User: The target is UPF0237 protein GX096_08260 from Eubacteriales, possibly a single domain of it.

Target sequence: MEKALVSVTGVDKPGIIAKVSTALFEMNINVLEISQTILDNYFTMLMIVDVSNVEAAFSDIAKRMDEVGKQLGEVVSIQRADIFDAMHRI

Starting minibinder: SPVAALQEHYLDLLAAVALARDDPEKAERFFDVAREEAEDPGVRLLIDIVEFHYRQMPELVAAIGDAELERTRGEPPGPFRRRAEEIAAEQ

The two are predicted to dock like this:
């Protein structure tokens, strides 16, 4: 299983989770875990996702996630998470 | 869960960065020290992610850190906030 970490940070507003999750679904990326916190009017979220079944190059996935962030007015990134397999053993 | 633990570290890192927002050299030093002292690869990745967000939108990152500092007022500081306070006290 090939995993990645998605991070979302910015001003809280309706539809952040829905838009991010829809973009992931459209790329055939399954969401494994989510944690989010709202502080005052700010939104933060981390997701562990499964990128094993994507046809796109990872750089294209990262570009798409950045574009989603810009559309939302949020900072969105995705990074490979090979070290999360090591963390899971701990 | 692993992602919930990472989220707590993420918030603590944001709080730490907010303490150094007015001095980019302190923020840079904080990231260098945090990375050097972190033993867990997942924590090192979080430090890199927070630094990436800080470089992209420093005022937003600092504002979120301020909200976390306020939420946790009166509580013992987390490890990253504590380290940032120590660095601030050196100057």

Reply: The structures are computed rather than measured, so every effect on binding is a prediction.

User: If we introduce Y10->R/E68->D, should we expect the binder to improve?

Reply: No, expect a decline. These substitutions add a positive charge to helix 1 and shorten an acidic side chain in helix 4. Neither the starting design nor the mutant docks convincingly, so contacts cannot explain the result. The starting design remains the incumbent.

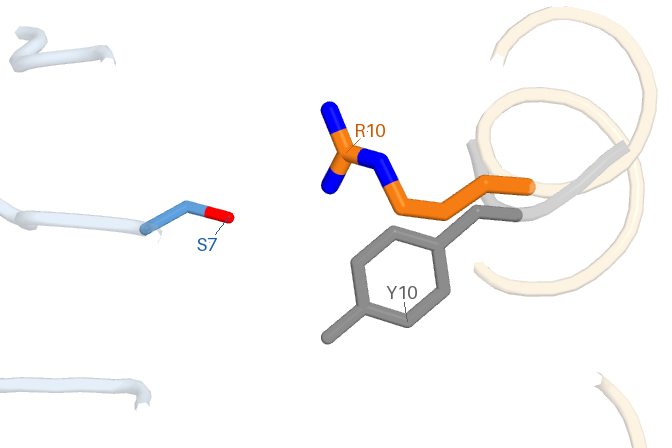
Y10->R near target S7, with the old binder overlaid on the new pose, the old side chain gray, the new one orange and the target residue blue. Dashes in these pictures mark polar contacts in a single prediction; the text follows the consensus of the predictions, so the two can differ.

User: Is Y10->M an upgrade?

Reply: No, more of a predicted sidegrade. Methionine rests against target T44, whereas the tyrosine has no reliable placement, but this brings no clear advantage. The incumbent stays.

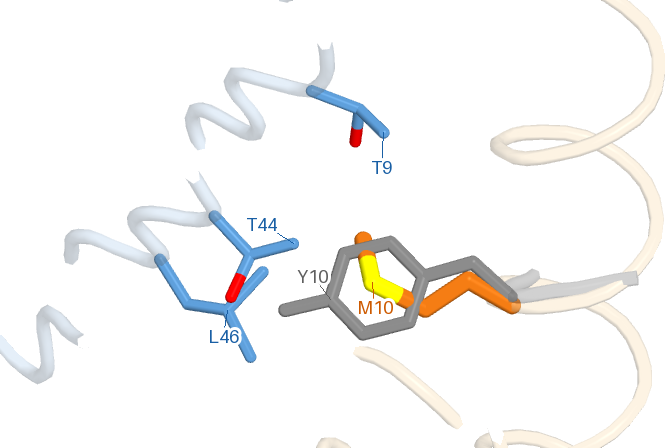
Y10->M near target T9, T44 and L46, with the old binder overlaid on the new pose.

User: Is I64->V tolerated without loss of affinity?

Reply: Yes, and predicted affinity even improves greatly. The binder now has a defined pose, with V64 in helix 4 against target T9 and Y42. Valine keeps isoleucine's branched, nonpolar shape with one carbon fewer, which may let the helix sit closer. This mutant becomes the incumbent.

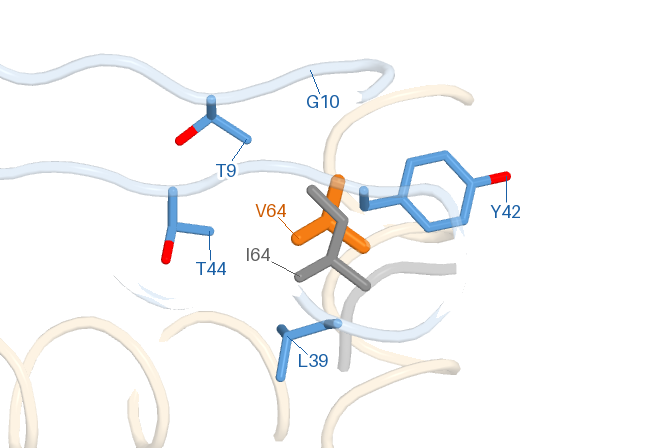
I64->V among target T9, G10, L39, Y42 and T44.

User: If we try L45->H, what outcome for binding do you anticipate?

Reply: A large predicted decline. In helix 3, leucine touches target L5, Q79, A81 and I83, while histidine keeps only I83. Binder L6 and P41 also lose target F84 and I83, respectively, and binder Y10 loses its hydrogen bond to the target's V8 backbone. A flat, polar ring probably suits this mostly nonpolar patch poorly. Leucine stays.

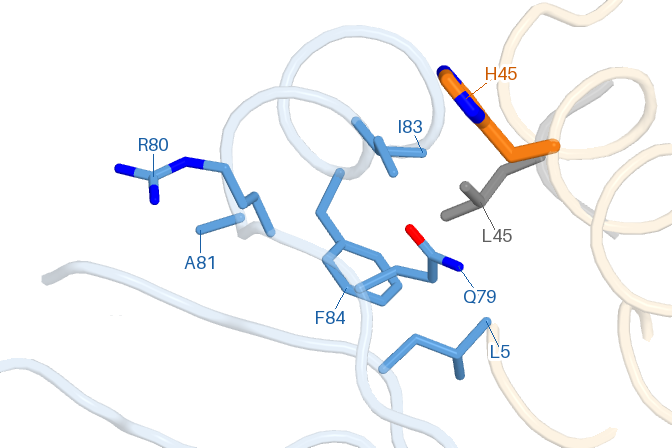
L45->H beside target L5, Q79, A81 and I83.

User: Describe the binding consequence of Q7->N/L60->K.

Reply: Decline, predicted to be steep. Binder Q7, in helix 1, lies against target S35 and L46 and hydrogen-bonds to T37, T44 and the L46 backbone. The shorter asparagine bonds to S35 and T37 only. In helix 4, L60 touches target G10 and Y42; lysine keeps G10 but trades Y42 for a hydrogen bond to the G73 backbone. Binder Y10 and L45 also lose target V8 and A81, respectively. Either substitution could be responsible, and neither is kept.

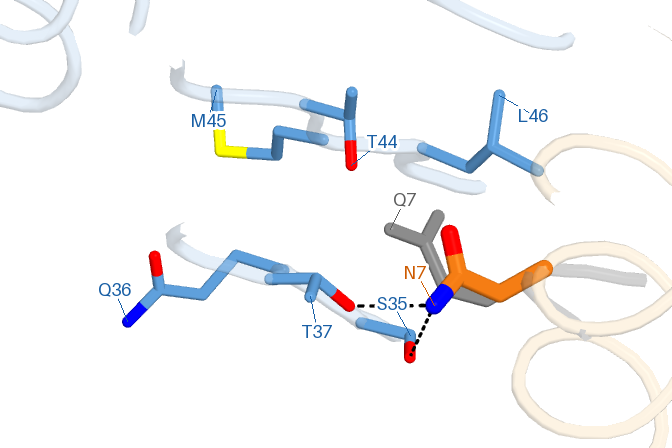
Q7->N beside target S35, T37, T44 and L46.

User: Should we expect R71->L to improve the binder?

Reply: No, expect a large decline. This helix 4 arginine only grazes target L39, and leucine makes no lasting contact. The hydrogen bond from binder Y10 to target V8 disappears too, but these changes hardly explain so large a drop. The incumbent stands.

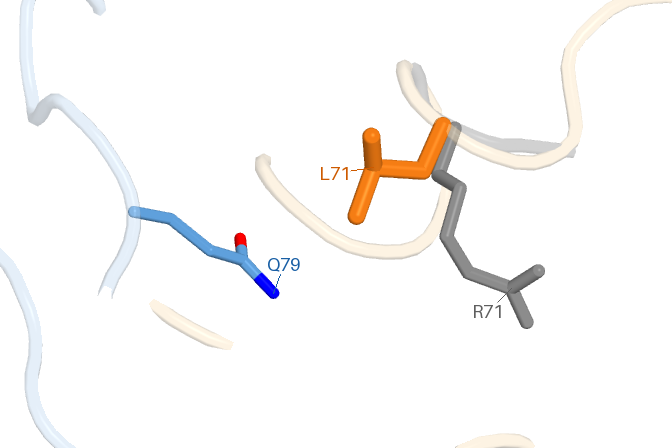
R71->L with target Q79, the old binder overlaid on the new pose.

User: Is L11->V/A67->S an upgrade?

Reply: No, a major predicted downgrade. L11 in helix 1 contacts target T37, L39 and T44, while A67 in helix 4 meets target L39 and Y42. The mutant no longer docks reliably. A shorter side chain and an added hydroxyl may disturb packing around L39, though their effects cannot be separated. Both are dropped.

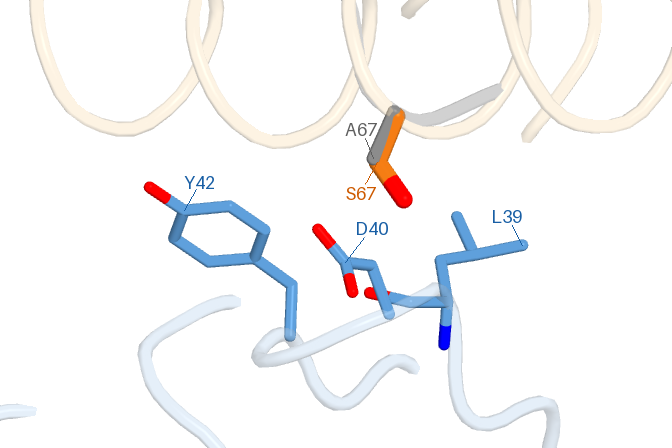
A67->S near target L39, D40 and Y42, with the mutant overlaid on the earlier pose.

User: Is Q56->R tolerated without loss of affinity?

Reply: Yes, and modelled affinity even improves. The helix 3 glutamine only brushes target D66 and V75, whereas arginine forms a salt bridge with D66 and lies against V75. These gains seem to outweigh the nearby positive charge of target K70. Binder H53 also shifts a hydrogen bond from target S7 to T9 and gains contact with V8. This is the new incumbent.

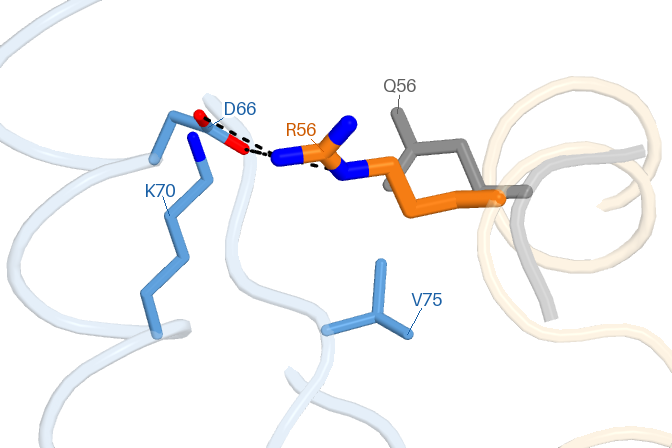
Q56->R beside target D66, K70 and V75.

User: What do you anticipate for binding with Y10->F/E36->R?

Reply: A predicted improvement. Binder Y10 hydrogen-bonds to target T9 and the V8 backbone and touches T44 and L46. Phenylalanine, lacking the hydroxyl, gives up those bonds and settles against T9 and L46. Binder P2 gains target E33, binder Q7 gains a bond to the target's L46 backbone, and binder L14 picks up target T9 as V64 loses it.

Position 36, in helix 2, has no stable target contact before or after. That makes phenylalanine the likelier contributor, but no mutant isolates it. Both substitutions join the incumbent.

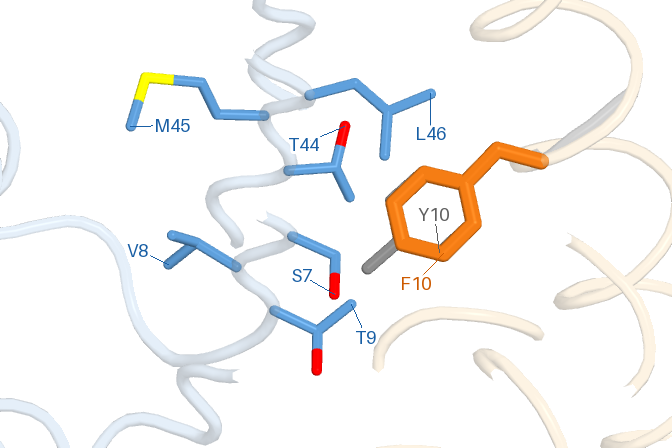
Y10->F beside target V8, T9, T44 and L46.

User: What is the binding consequence of L6->F/L60->E?

Reply: Decline, by prediction. Binder L6 in helix 1 skims target L5 and L46, and phenylalanine skims only L46. Glutamate at 60 loses leucine's contacts with target G10 and Y42. Binder P2 and P41 also lose target E33 and M87, respectively. Charge of either sign may be unwelcome at 60, although both examples include a second substitution. The incumbent stays.

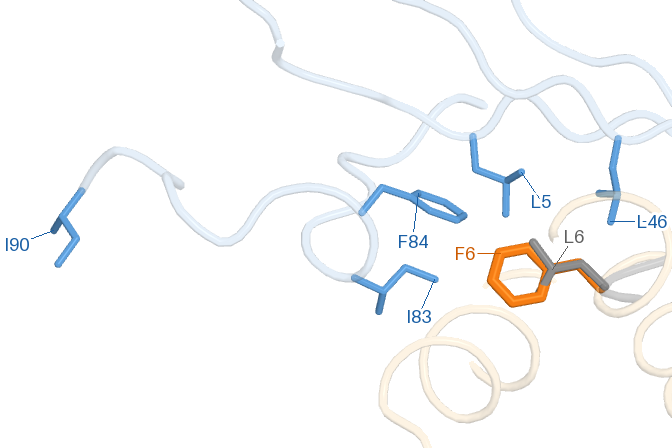
L6->F among target L5, L46, I83, F84 and I90.

User: If we introduce S1->A, should the binder improve?

Reply: No, expect no meaningful change. The terminal serine lightly touches target E33, while alanine meets target I90. Binder L11 gains target L39 and binder P2 loses E33, so the exchanges may cancel. Serine stays.

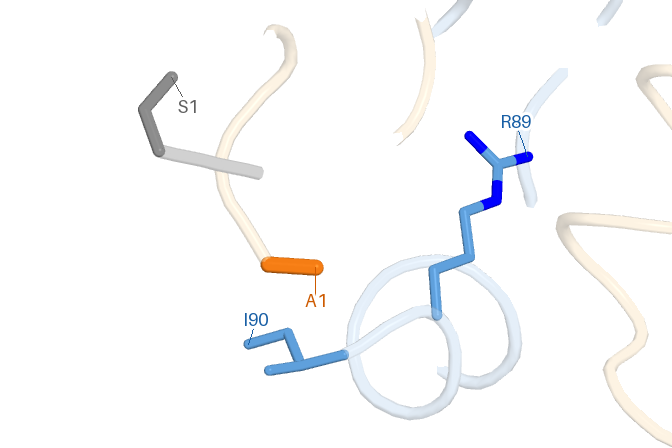
S1->A near target R89 and I90, with the old binder overlaid on the new pose.

User: Is A63->S an upgrade?

Reply: No, a computed sidegrade. Both small side chains sit against target Y42 from helix 4, suggesting room for a hydroxyl. Binder P2 loses target E33 without evident cost. The incumbent is unchanged.

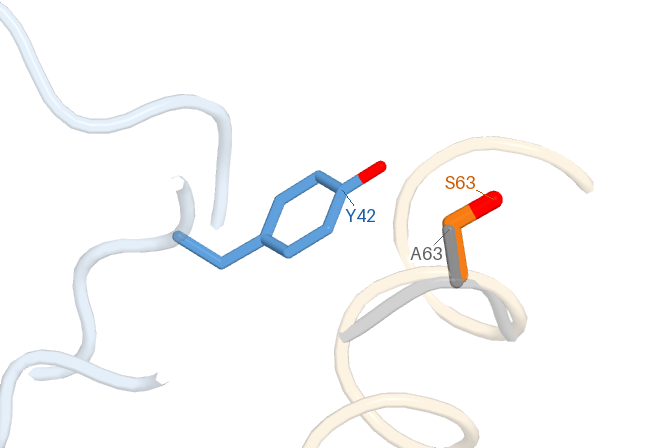
A63->S beside target Y42.

User: Is L11->Y tolerated without loss of affinity?

Reply: No, predicted affinity falls sharply. Leucine fits against target T37 and T44. With tyrosine the binder docks differently, and the new side chain touches target S7 and hydrogen-bonds to S7 and S77. The ring is plausibly a poor fit for leucine's site, and the new bonds do not appear to compensate. Leucine stays.

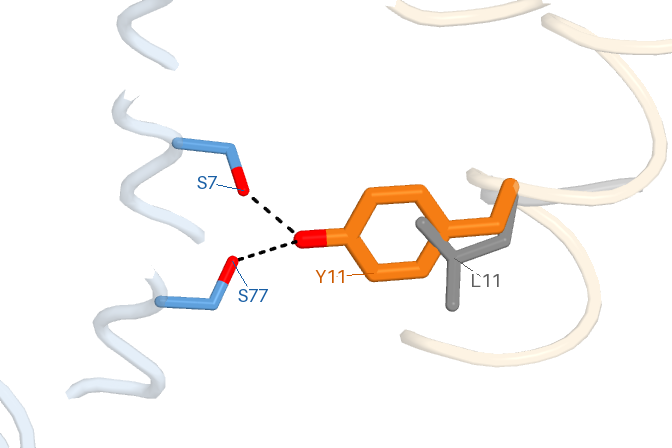
L11->Y near target S7 and S77, with the old binder overlaid on the new pose.

User: If we try G42->S, what do you anticipate?

Reply: Essentially no change in predicted binding. This helix 3 glycine grazes target M87 and H88. Serine contacts M87 more fully, but binder P41 loses that same partner, perhaps an even trade. Glycine stays.

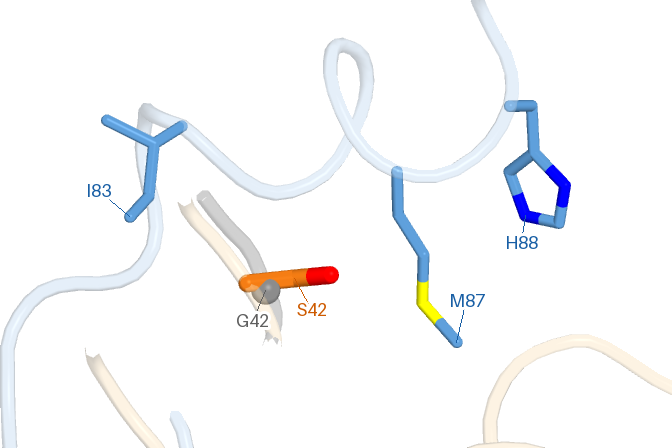
G42->S beside target I83, M87 and H88.

User: Give a verdict on the binding consequence of D22->A/R56->D.

Reply: Decline, and a large one is expected. Loop position 22 has no persistent target contact either way. Position 56 loses its salt bridge with target D66 and its contact with V75, and the aspartate bonds to target S35 in a different pose. Repulsion from D66 is a plausible cause, though D22->A may contribute. Neither is kept.

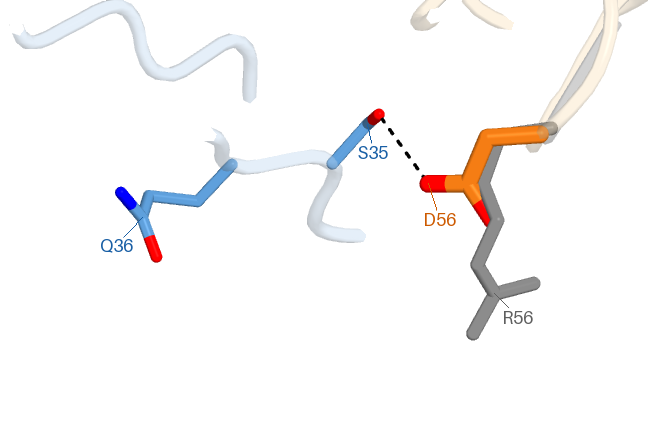
R56->D near target S35 and Q36, with the old binder overlaid on the new pose.

User: Should we expect improvement from Q7->L?

Reply: No, expect a large decline. Leucine cannot reproduce glutamine's hydrogen bonds to target T37, T44 and the L46 backbone, and touches target V75 instead. Binder P2, L14 and P41 lose target E33, T9 and M87, respectively. Together with the asparagine mutant, this suggests the position needs both an amide and enough reach. Glutamine stays.

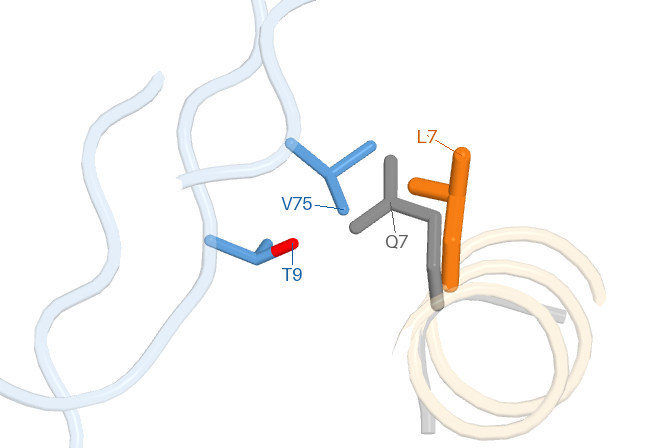
Q7->L near target T9 and V75, with the old binder overlaid on the new pose.

User: Which design is best overall?

Reply: The incumbent carrying Y10->F/E36->R/Q56->R/I64->V. It has a confidently modelled interface and is predicted to bind far better than the start.

Its sequence: SPVAALQEHFLDLLAAVALARDDPEKAERFFDVARREAEDPGVRLLIDIVEFHYRRMPELVAAVGDAELERTRGEPPGPFRRRAEEIAAEQ

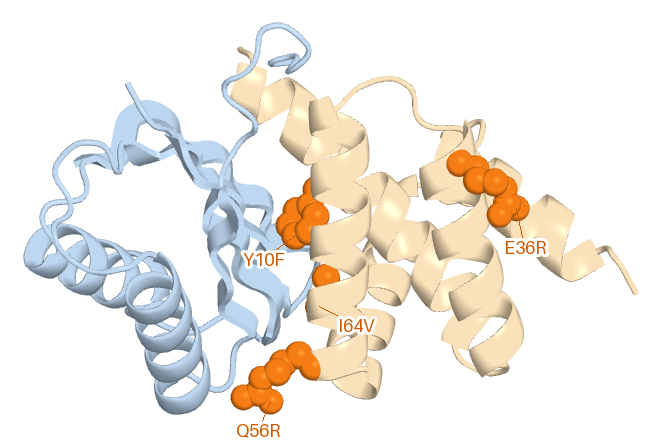
The final complex, with the target pale blue, the binder pale orange and side chains that differ from the start as orange spheres.

User: What does this target want from a binder?

Reply: The predictions favor close nonpolar packing around a few polar anchors. In helix 1, that means glutamine at 7 bonding to target T37, T44 and L46, with V3 against target E33 to S35, F10 and L14 on target T9, and leucine at 11 on target T37 and T44.

In helix 3, they favor nonpolar L45 and I49 against target L5 and Q79, F52 on target V75 and S77, H53 bonding to target S7, T9 and S77, and arginine at 56 facing target D66. In helix 4, they favor leucine at 60, a small residue at 63 and valine at 64 around target Y42, with A67 against target L39. The roles of binder positions 3, 14, 49, 52 and 53 rest on modelled contacts alone.

The predictions disfavor leucine at 7, tyrosine at 11, histidine at 45, isoleucine at 64 and, for unclear reasons, leucine at 71. Paired substitutions also caution, less firmly, against shortening 7 or 11, an acid at 56, charge at 10 or 60, and serine at 67.